# Reshaping a helical minibinder against a STAS domain

The target was a STAS domain-containing protein from Nisaea: MTGHMLNIEIVDGILRIEVAGSLDAETAFHLDQQINARYPDATEGIVLNLNHTEFMDSAGVGFVVRLRERAKRASNSFEIIRVGGQPRRLLEQIGGISILELKGNEGDIANA

The starting binder was a minibinder of 64 residues: NEEIKKEIKNIKKIRKKLRNQYYYDKSQLEKSGKLGMAEQLTKRWDALEKFIDEVIKKKEKLLQ

Modelled complex:
């Protein structure tokens, strides 16, 4: 079974990215290629949906940080949604929750 | 402030772990002749390191 699935779409100028499985060097490489093809149409922002991302390593976190920097340079919004499990714990360990503006997680529904 | 110092220490420990993962992964890519991927990995690591250093600096300001 493949360890990942990648979905990219533009909705109202927002580049919506979803990664299922592992976010690592291989998936980041493929994501960069797809994002570069679609990025000119991302006029409003980027939403990275990690709802089905079960694993993230240093290459994956680096991809996330670089994607945020691309959005900031373009004065576009950047948001990570539905992050939980190991990826959330890794981002928390590096102190990234508030700086990366993480939104939505396994607890958001329960807190509502 | 002892909690903030502990947080900074933990972040530095994780930074070291991630740096070691990066060095190992980069070495493997270079040995395999995948120099383009190795260059991309370096760019990702540079961004990540700057991000972590920014987080550490923010927390260090809270100790003043």
């Amino acid at each position: 079974m493949t360890g990942h699935m990648l979905n990219i779409e533009i909705v109202d100028g927002i580049l919506r990215i979803e990664v299922a499985g592992s976010l690592d060097a291989e998936t980041a490489f493929h994501l960069d290629q797809q994002i570069n093809a679609r990025y000119p149409d991302a006029t409003e922002g980027i939403v990275l949906n990690l709802n089905h991302t079960e694993f993230m390593d240093s290459a994956g976190v680096g991809f996330v940080v670089r994607l945020r920097e691309r959005a900031k340079r373009a004065s576009n919004s950047f948001e990570i949604i539905r992050v939980g499990g190991q990826p959330r714990r890794l981002l928390e360990q590096i102190g990234g929750i508030s700086i990366l503006e993480l939104k939505g997680n396994e607890g958001d529904i329960a807190n509502a | 402030n002892e909690e903030i110092k502990k947080e900074i220490k933990n972040i530095k420990k994780i930074r070291k772990k991630l740096r070691n993962q990066y060095y190992y992964d980069k070495s493997q890519l270079e040995k395999s002749g995948k120099l383009g991927m190795a260059e991309q990995l370096t760019k990702r690591w540079d961004a990540l390191e700057k991000f972590i250093d920014e987080v550490i600096k923010k927390k260090e300001k809270l100790l003043q």

The site lay mostly on the target's helices. At one end, F29 sat among the acidic E26 and D32. The middle ran from S58 past G62 to R66, and the other end offered the hydrophobic L90, I94 and I99. The binder laid two helices across this surface, with the second making most of the contacts.

All the structures and outcomes here were predicted by a model, and none was measured. Each step made one or more substitutions in the best design so far, which we will call the template.

## 1. R44S

We began in the binder's second helix, where R44 lay against the target's A28, G62, F63 and R66 and formed a salt bridge with D32. With serine there, predicted affinity was higher, and R44S entered the template.

S44 touched only the target's G62. Why might giving up a salt bridge help? One possibility is that holding a positive charge beside the target's R66 had cost more than the bridge repaid.

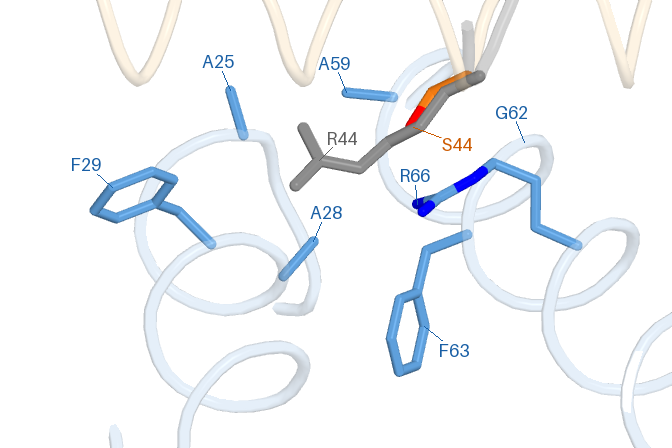
R44S near the target's A28, G62, F63 and R66, with the old side chain in gray, the new one in orange and target residues in blue. Dashes in these pictures mark polar contacts in a single prediction; the text goes by what most predictions agree on, which may be fewer bonds.

## 2. I14L/L18A/M37I

In the first helix, the binder's I14 touched the target's Q93, and L18 touched S58. In the second, M37 rested on the target's E26 and F29. Changing all three left predicted affinity about the same, so the template stayed.

L14 reached the target's I94 as well, I37 added the target's A25, and A18 only grazed S58. Small gains may have offset a loss, although the three effects could not be separated.

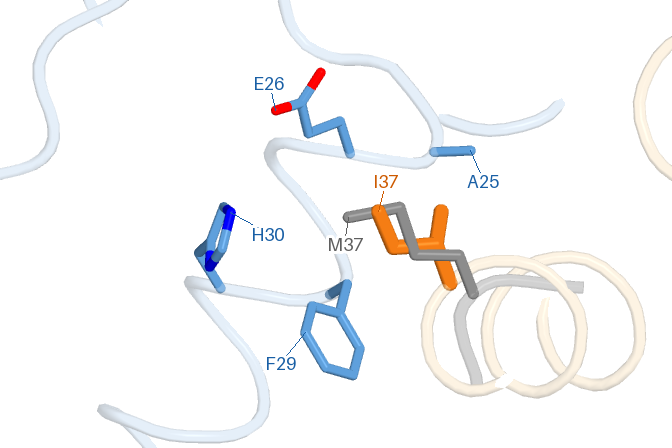
M37I beside the target's A25, E26, F29 and H30.

## 3. Q28R

Q28, in the binder's first helix, had no lasting contact with the target. Arginine gave higher predicted affinity and was carried forward.

R28 had no steady partner either, so its own contacts did not explain the gain. Elsewhere, the binder's L18 backbone and Q21 gained hydrogen bonds to the target's S58, and L18 met the target's L90. Perhaps the helix sat better, or the added positive charge suited the acidic end of the site.

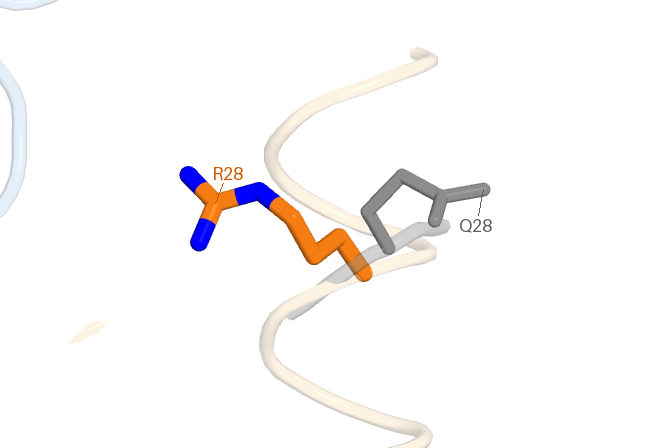
Q28R, with no target residue near enough to be drawn.

## 4. K58Q

Near the end of the second helix, the binder's K58 just brushed the target's I99. Predicted affinity hardly moved with glutamine, and the template kept its lysine.

Q58 made no persistent contact, which suggests that the original touch had been worth little.

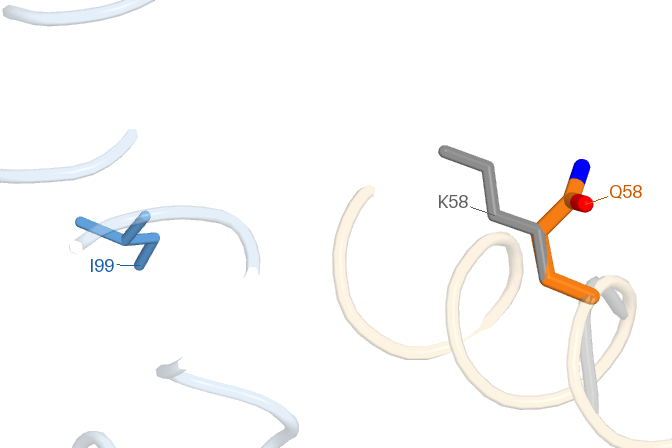
K58Q near the target's I99.

## 5. M37L/V55I/K58R

These substitutions all fell in the second helix. The binder's M37 lay on the target's E26 and F29, while V55 skimmed the target's I94, G95 and I99, and K58 skimmed I99. Predicted affinity was much lower, and the set was dropped.

I55 and R58 both settled against the target's I99, with I55 also on G95, while L37 kept only F29. Meanwhile, the binder's L18 and Q21 lost their hydrogen bonds to the target's S58, and L18 left the target's L90. Added bulk on one helix may have shifted the other, but no single substitution could be blamed.

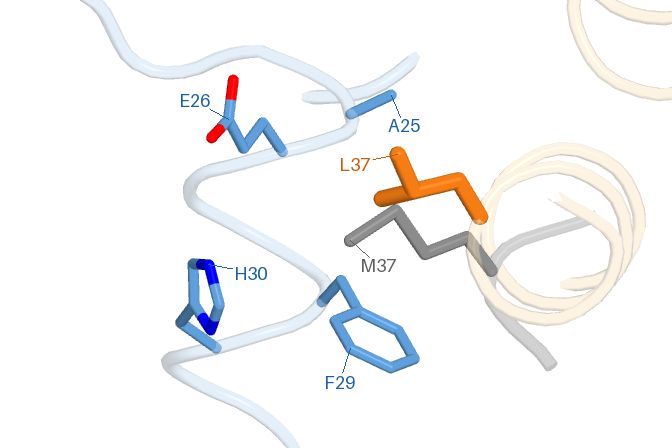
M37L beside the target's A25, E26, F29 and H30.

## 6. Q40N

The binder's Q40, in the second helix, lay against the target's F29 and D32, hydrogen bonding to D32 and to the backbone of A28 and F29. Shortening it to asparagine made no real difference to predicted affinity, and the template was unchanged.

N40 stayed on F29 and found a hydrogen bond to the target's R66. The glutamine's polar network was apparently replaceable.

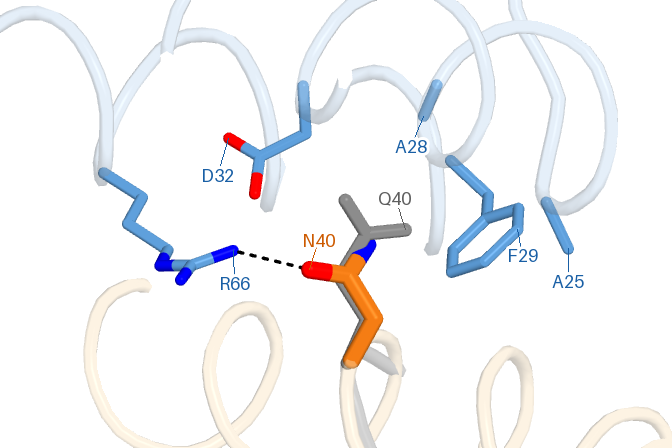
Q40N among the target's A28, F29, D32 and R66.

## 7. Q21S

In the first helix, the binder's Q21 touched the target's S58 and hydrogen bonded to its backbone. With serine, predicted affinity was about level, so Q21 remained.

S21 scarcely reached the target's D57 and S58. That hydrogen bond, taken alone, seems to have contributed little.

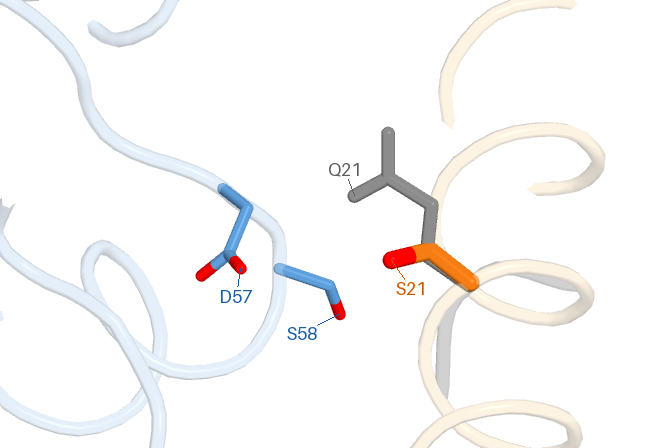
Q21S next to the target's D57 and S58.

## 8. L18E

One turn away, the binder's L18 rested on the target's S58 and L90, with its backbone hydrogen bonded to S58. Glutamate made predicted affinity much lower and was not kept.

E18 formed a hydrogen bond to S58 but no longer touched L90, and the binder's Q21 came away from S58. The likely cost was partly burying a charge beside a hydrophobic surface, which a hydrogen bond seldom repays.

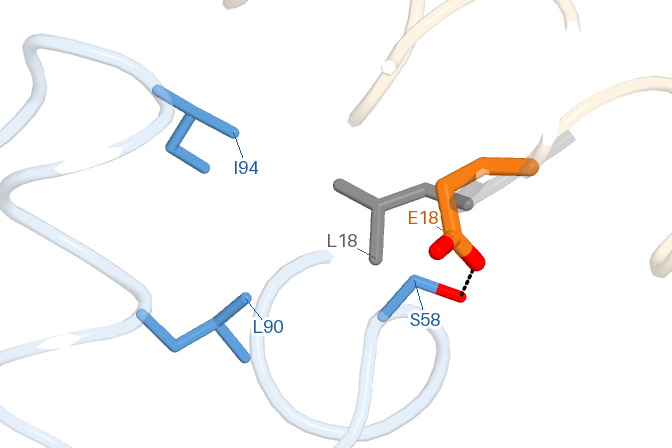
L18E facing the target's S58, L90 and I94.

## 9. F51L

F51, in the binder's second helix, sat in a hydrophobic patch formed by the target's V65, I94, I99 and L100. Predicted affinity was lower with leucine, and the template retained phenylalanine.

L51 held V65 and I99 but lost I94 and L100, and the first helix lost its hydrogen bonds to the target's S58. Leucine probably could not cover the patch as the broad, flat ring had.

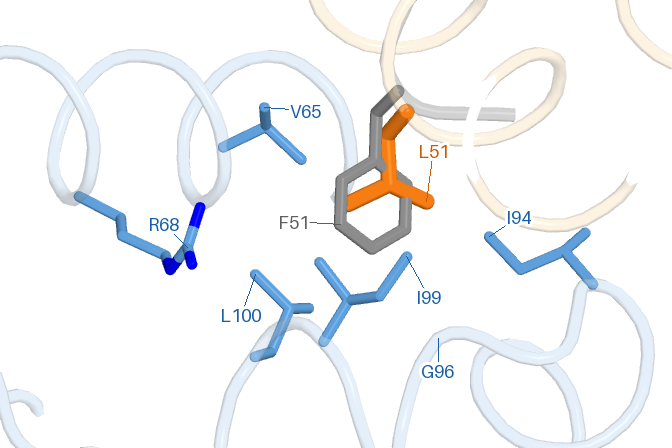
F51L among the target's V65, I94, I99 and L100.

## 10. I14L/L48I/K58Y

Here the binder's I14 touched the target's Q93, L48 in the middle of the second helix lay on the target's V61 and G62, and K58 grazed the target's I99. The three substitutions together gave much lower predicted affinity and were discarded.

L14 added the target's L90 and I94, I48 added S58, and Y58 brushed S98. The binder's E54 came near the target's R68 and E69, one attractive and one repulsive. The binder's L18 lost its hydrogen bond and its contact with L90, and its I52 left I94.

Since I14L had been tolerated in step 2, suspicion falls more on the tyrosine or on isoleucine's branching close to the backbone at position 48. Neither was tested alone.

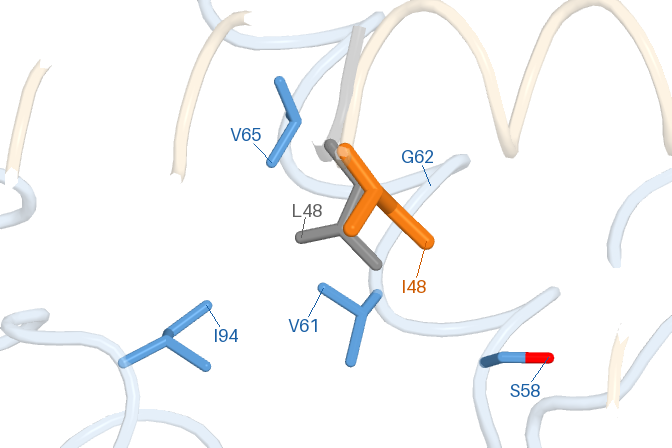
L48I against the target's S58, V61, G62, V65 and I94.

## 11. L18Q

We returned to the binder's L18, which touched the target's S58 and L90. With glutamine, predicted affinity was much lower, so leucine stayed.

Q18 kept only its packing against S58, and the binder's Q21 again lost hold of that residue. Glutamine is neutral, so charge alone could not account for both results at this position. Given that alanine had been tolerated alongside other changes, polarity looked like the shared problem.

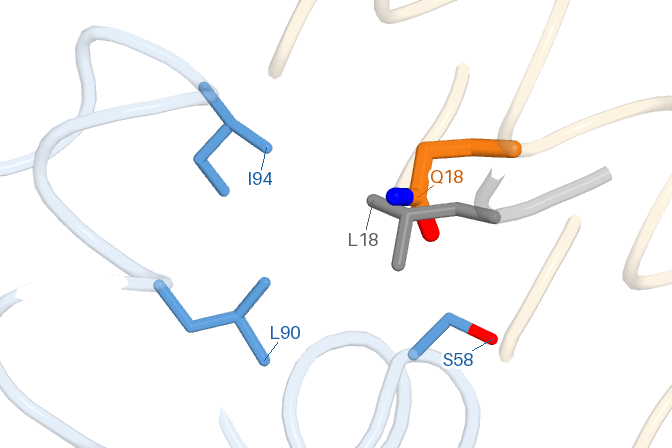
L18Q facing the target's S58, L90 and I94.

## 12. F51M

The binder's F51, on the target's V65, I94, I99 and L100, was next replaced by methionine. Predicted affinity came out lower, and the substitution was set aside.

M51 reached all those residues and the target's G96 too, although the binder's L18 lost its hydrogen bond and L48 left the target's G62. Reach was evidently not enough. Together, leucine and methionine suggested a preference for a rigid aromatic ring.

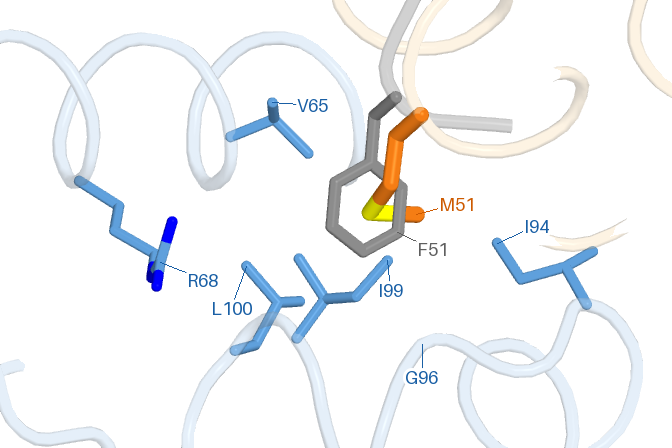
F51M among the target's V65, I94, G96, I99 and L100.

## 13. K34R/Q40L/S44W

K34, in the binder's loop, had no regular partner. The binder's Q40 hydrogen bonded to the target's A28, F29 and D32, while S44 touched the target's G62 and hydrogen bonded to R66. Predicted affinity was higher, and all three substitutions joined the template.

R34 formed a salt bridge with the target's E26, and L40 lay on F29 and D32. W44 spread across the target's A28, F29, D32, G62, F63 and R66. Because glycine has no side chain, G62 plausibly left room for a large, uncharged ring. This would fit the idea that arginine's drawback at position 44 had been charge rather than size, though the credit here belonged to the three together.

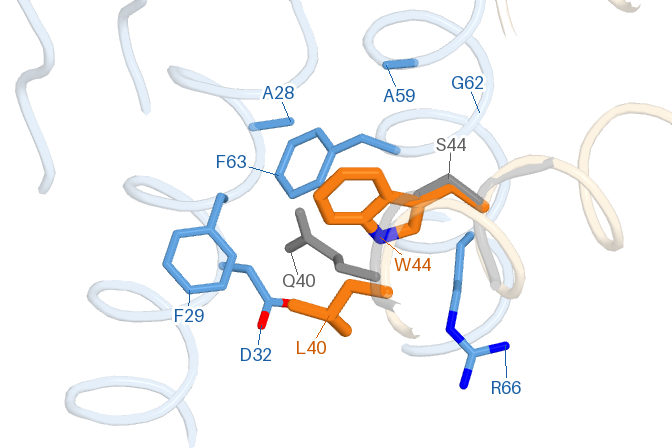
S44W and Q40L against the target's A28, F29, D32, G62, F63 and R66.

## 14. K43E

In the new template, the binder's K43 lay against the target's R66, putting two positive charges close together. Reversing the charge left predicted affinity essentially unchanged, and K43 stayed.

E43 made only glancing contact with R66, while the binder's R34 and M37 both lost the target's E26. Any relief from repulsion may have been small, or cancelled by those losses.

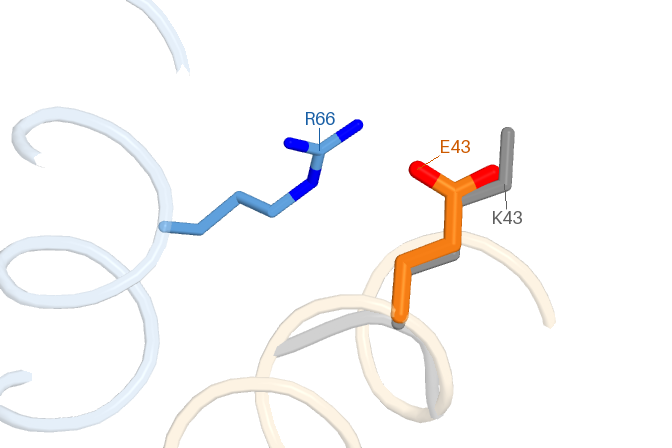
K43E beside the target's R66.

## 15. I14F

Back in the first helix, the binder's I14 touched only the target's Q93. Phenylalanine gave lower predicted affinity and was not adopted.

F14 reached the target's L90, Q93 and I94. However, the binder's L18 lost L90, and both L18 and Q21 lost hydrogen bonds to the target's S58. The ring seems to have gained its contacts at its neighbour's expense.

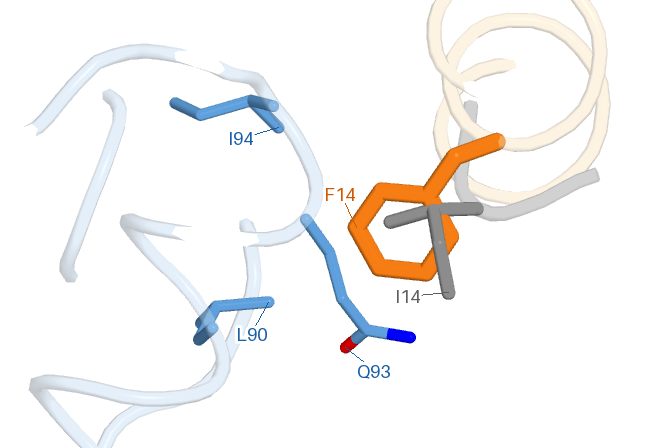
I14F near the target's L90, Q93 and I94.

## 16. I14F/A47S/E54G

This step combined the change at the binder's I14, on the target's Q93, with two in the second helix. There A47 touched the target's R66, and E54 had no stable contact. Predicted affinity was lower than the template's, and none was kept.

S47 hydrogen bonded to the target's R66 and E69, while G54 stayed out of contact. F14 again met the target's L90 as the binder's L18 lost it. Glycine can also weaken a helix, but I14F alone could have accounted for the result.

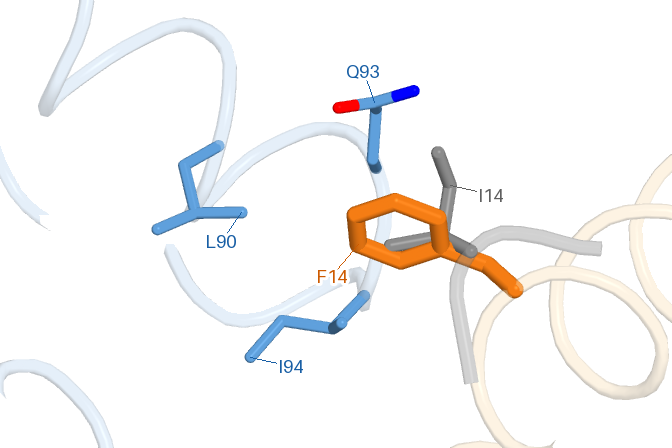
I14F with the target's L90, Q93 and I94.

## 17. I14F/N20Q/K50R

The binder's I14, against the target's Q93, now changed along with N20 in the first helix and K50 in the second, both without steady contacts. Once more predicted affinity was lower, and the template stood.

R50 made a salt bridge with the target's E69, and Q20 found no partner. Around F14, the first helix lost the same contacts as in step 15, and the new bridge apparently did not compensate.

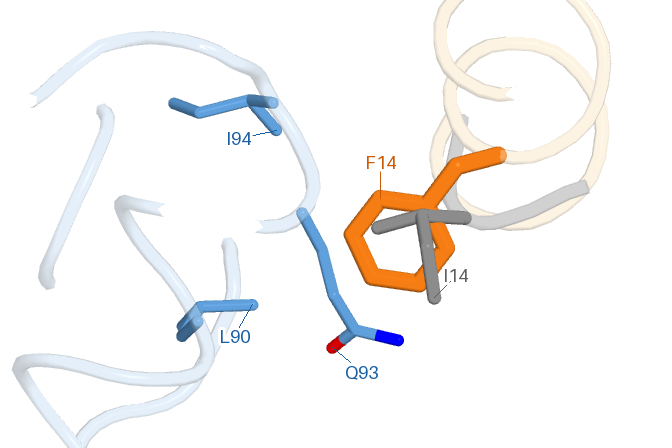
I14F alongside the target's L90, Q93 and I94.

## 18. I14F/K31S/A47S

The binder's I14 and A47 touched the target's Q93 and R66 respectively, while K31, in the first helix, had no lasting contact. This combination had lower predicted affinity and was left behind.

S47 again bonded to the target's R66 and E69, and S31 remained free. This time the hydrogen bonds to the target's S58 survived, yet the binder's L18 still lost L90. That loss accompanied every I14F variant, making crowding near the target's L90 a plausible common cause.

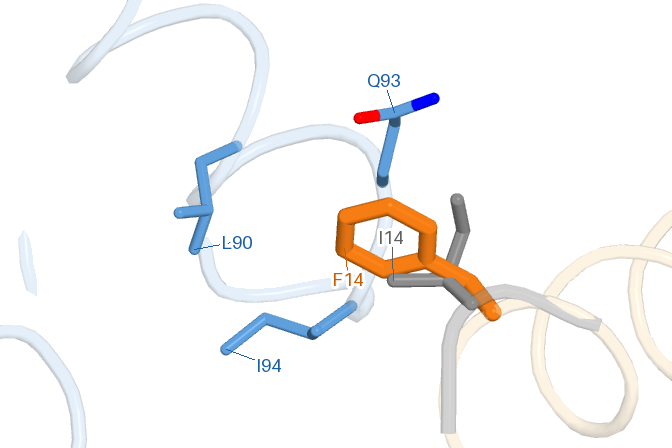
I14F next to the target's L90, Q93 and I94.

## What this target wants from a binder

The best design was the template from step 13. It carried Q28R/K34R/Q40L/R44W relative to the start, with much higher predicted affinity and a confidently modelled interface.

Its sequence was: NEEIKKEIKNIKKIRKKLRNQYYYDKSRLEKSGRLGMAELLTKWWDALEKFIDEVIKKKEKLLQ

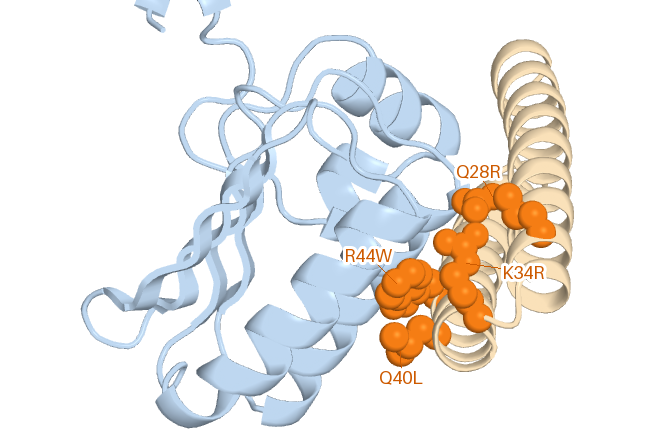
The whole final complex, with the target in pale blue, the binder in pale orange and the side chains that differ from the start as orange spheres.

The predictions favored a hydrophobic face along the binder's second helix. At its centre, W44 covered the target's G62 and F63, with M37 and L40 on the target's F29 and L48 on V61 and G62. Binder position 51 did best with an aromatic ring against the target's V65, I94 and I99. On the first helix, the preference was for a nonpolar residue at 18, beside the target's S58 and L90, and a moderately sized aliphatic one at 14. At the rim, the binder's R28 and R34 both formed salt bridges with the target's E26 in the final model.

The predictions disfavored arginine at binder position 44, glutamate or glutamine at 18, phenylalanine at 14, and loss of the ring at 51. Extra contacts were no guarantee of higher predicted affinity, particularly when they came with the binder's L18 losing its place against the target's L90.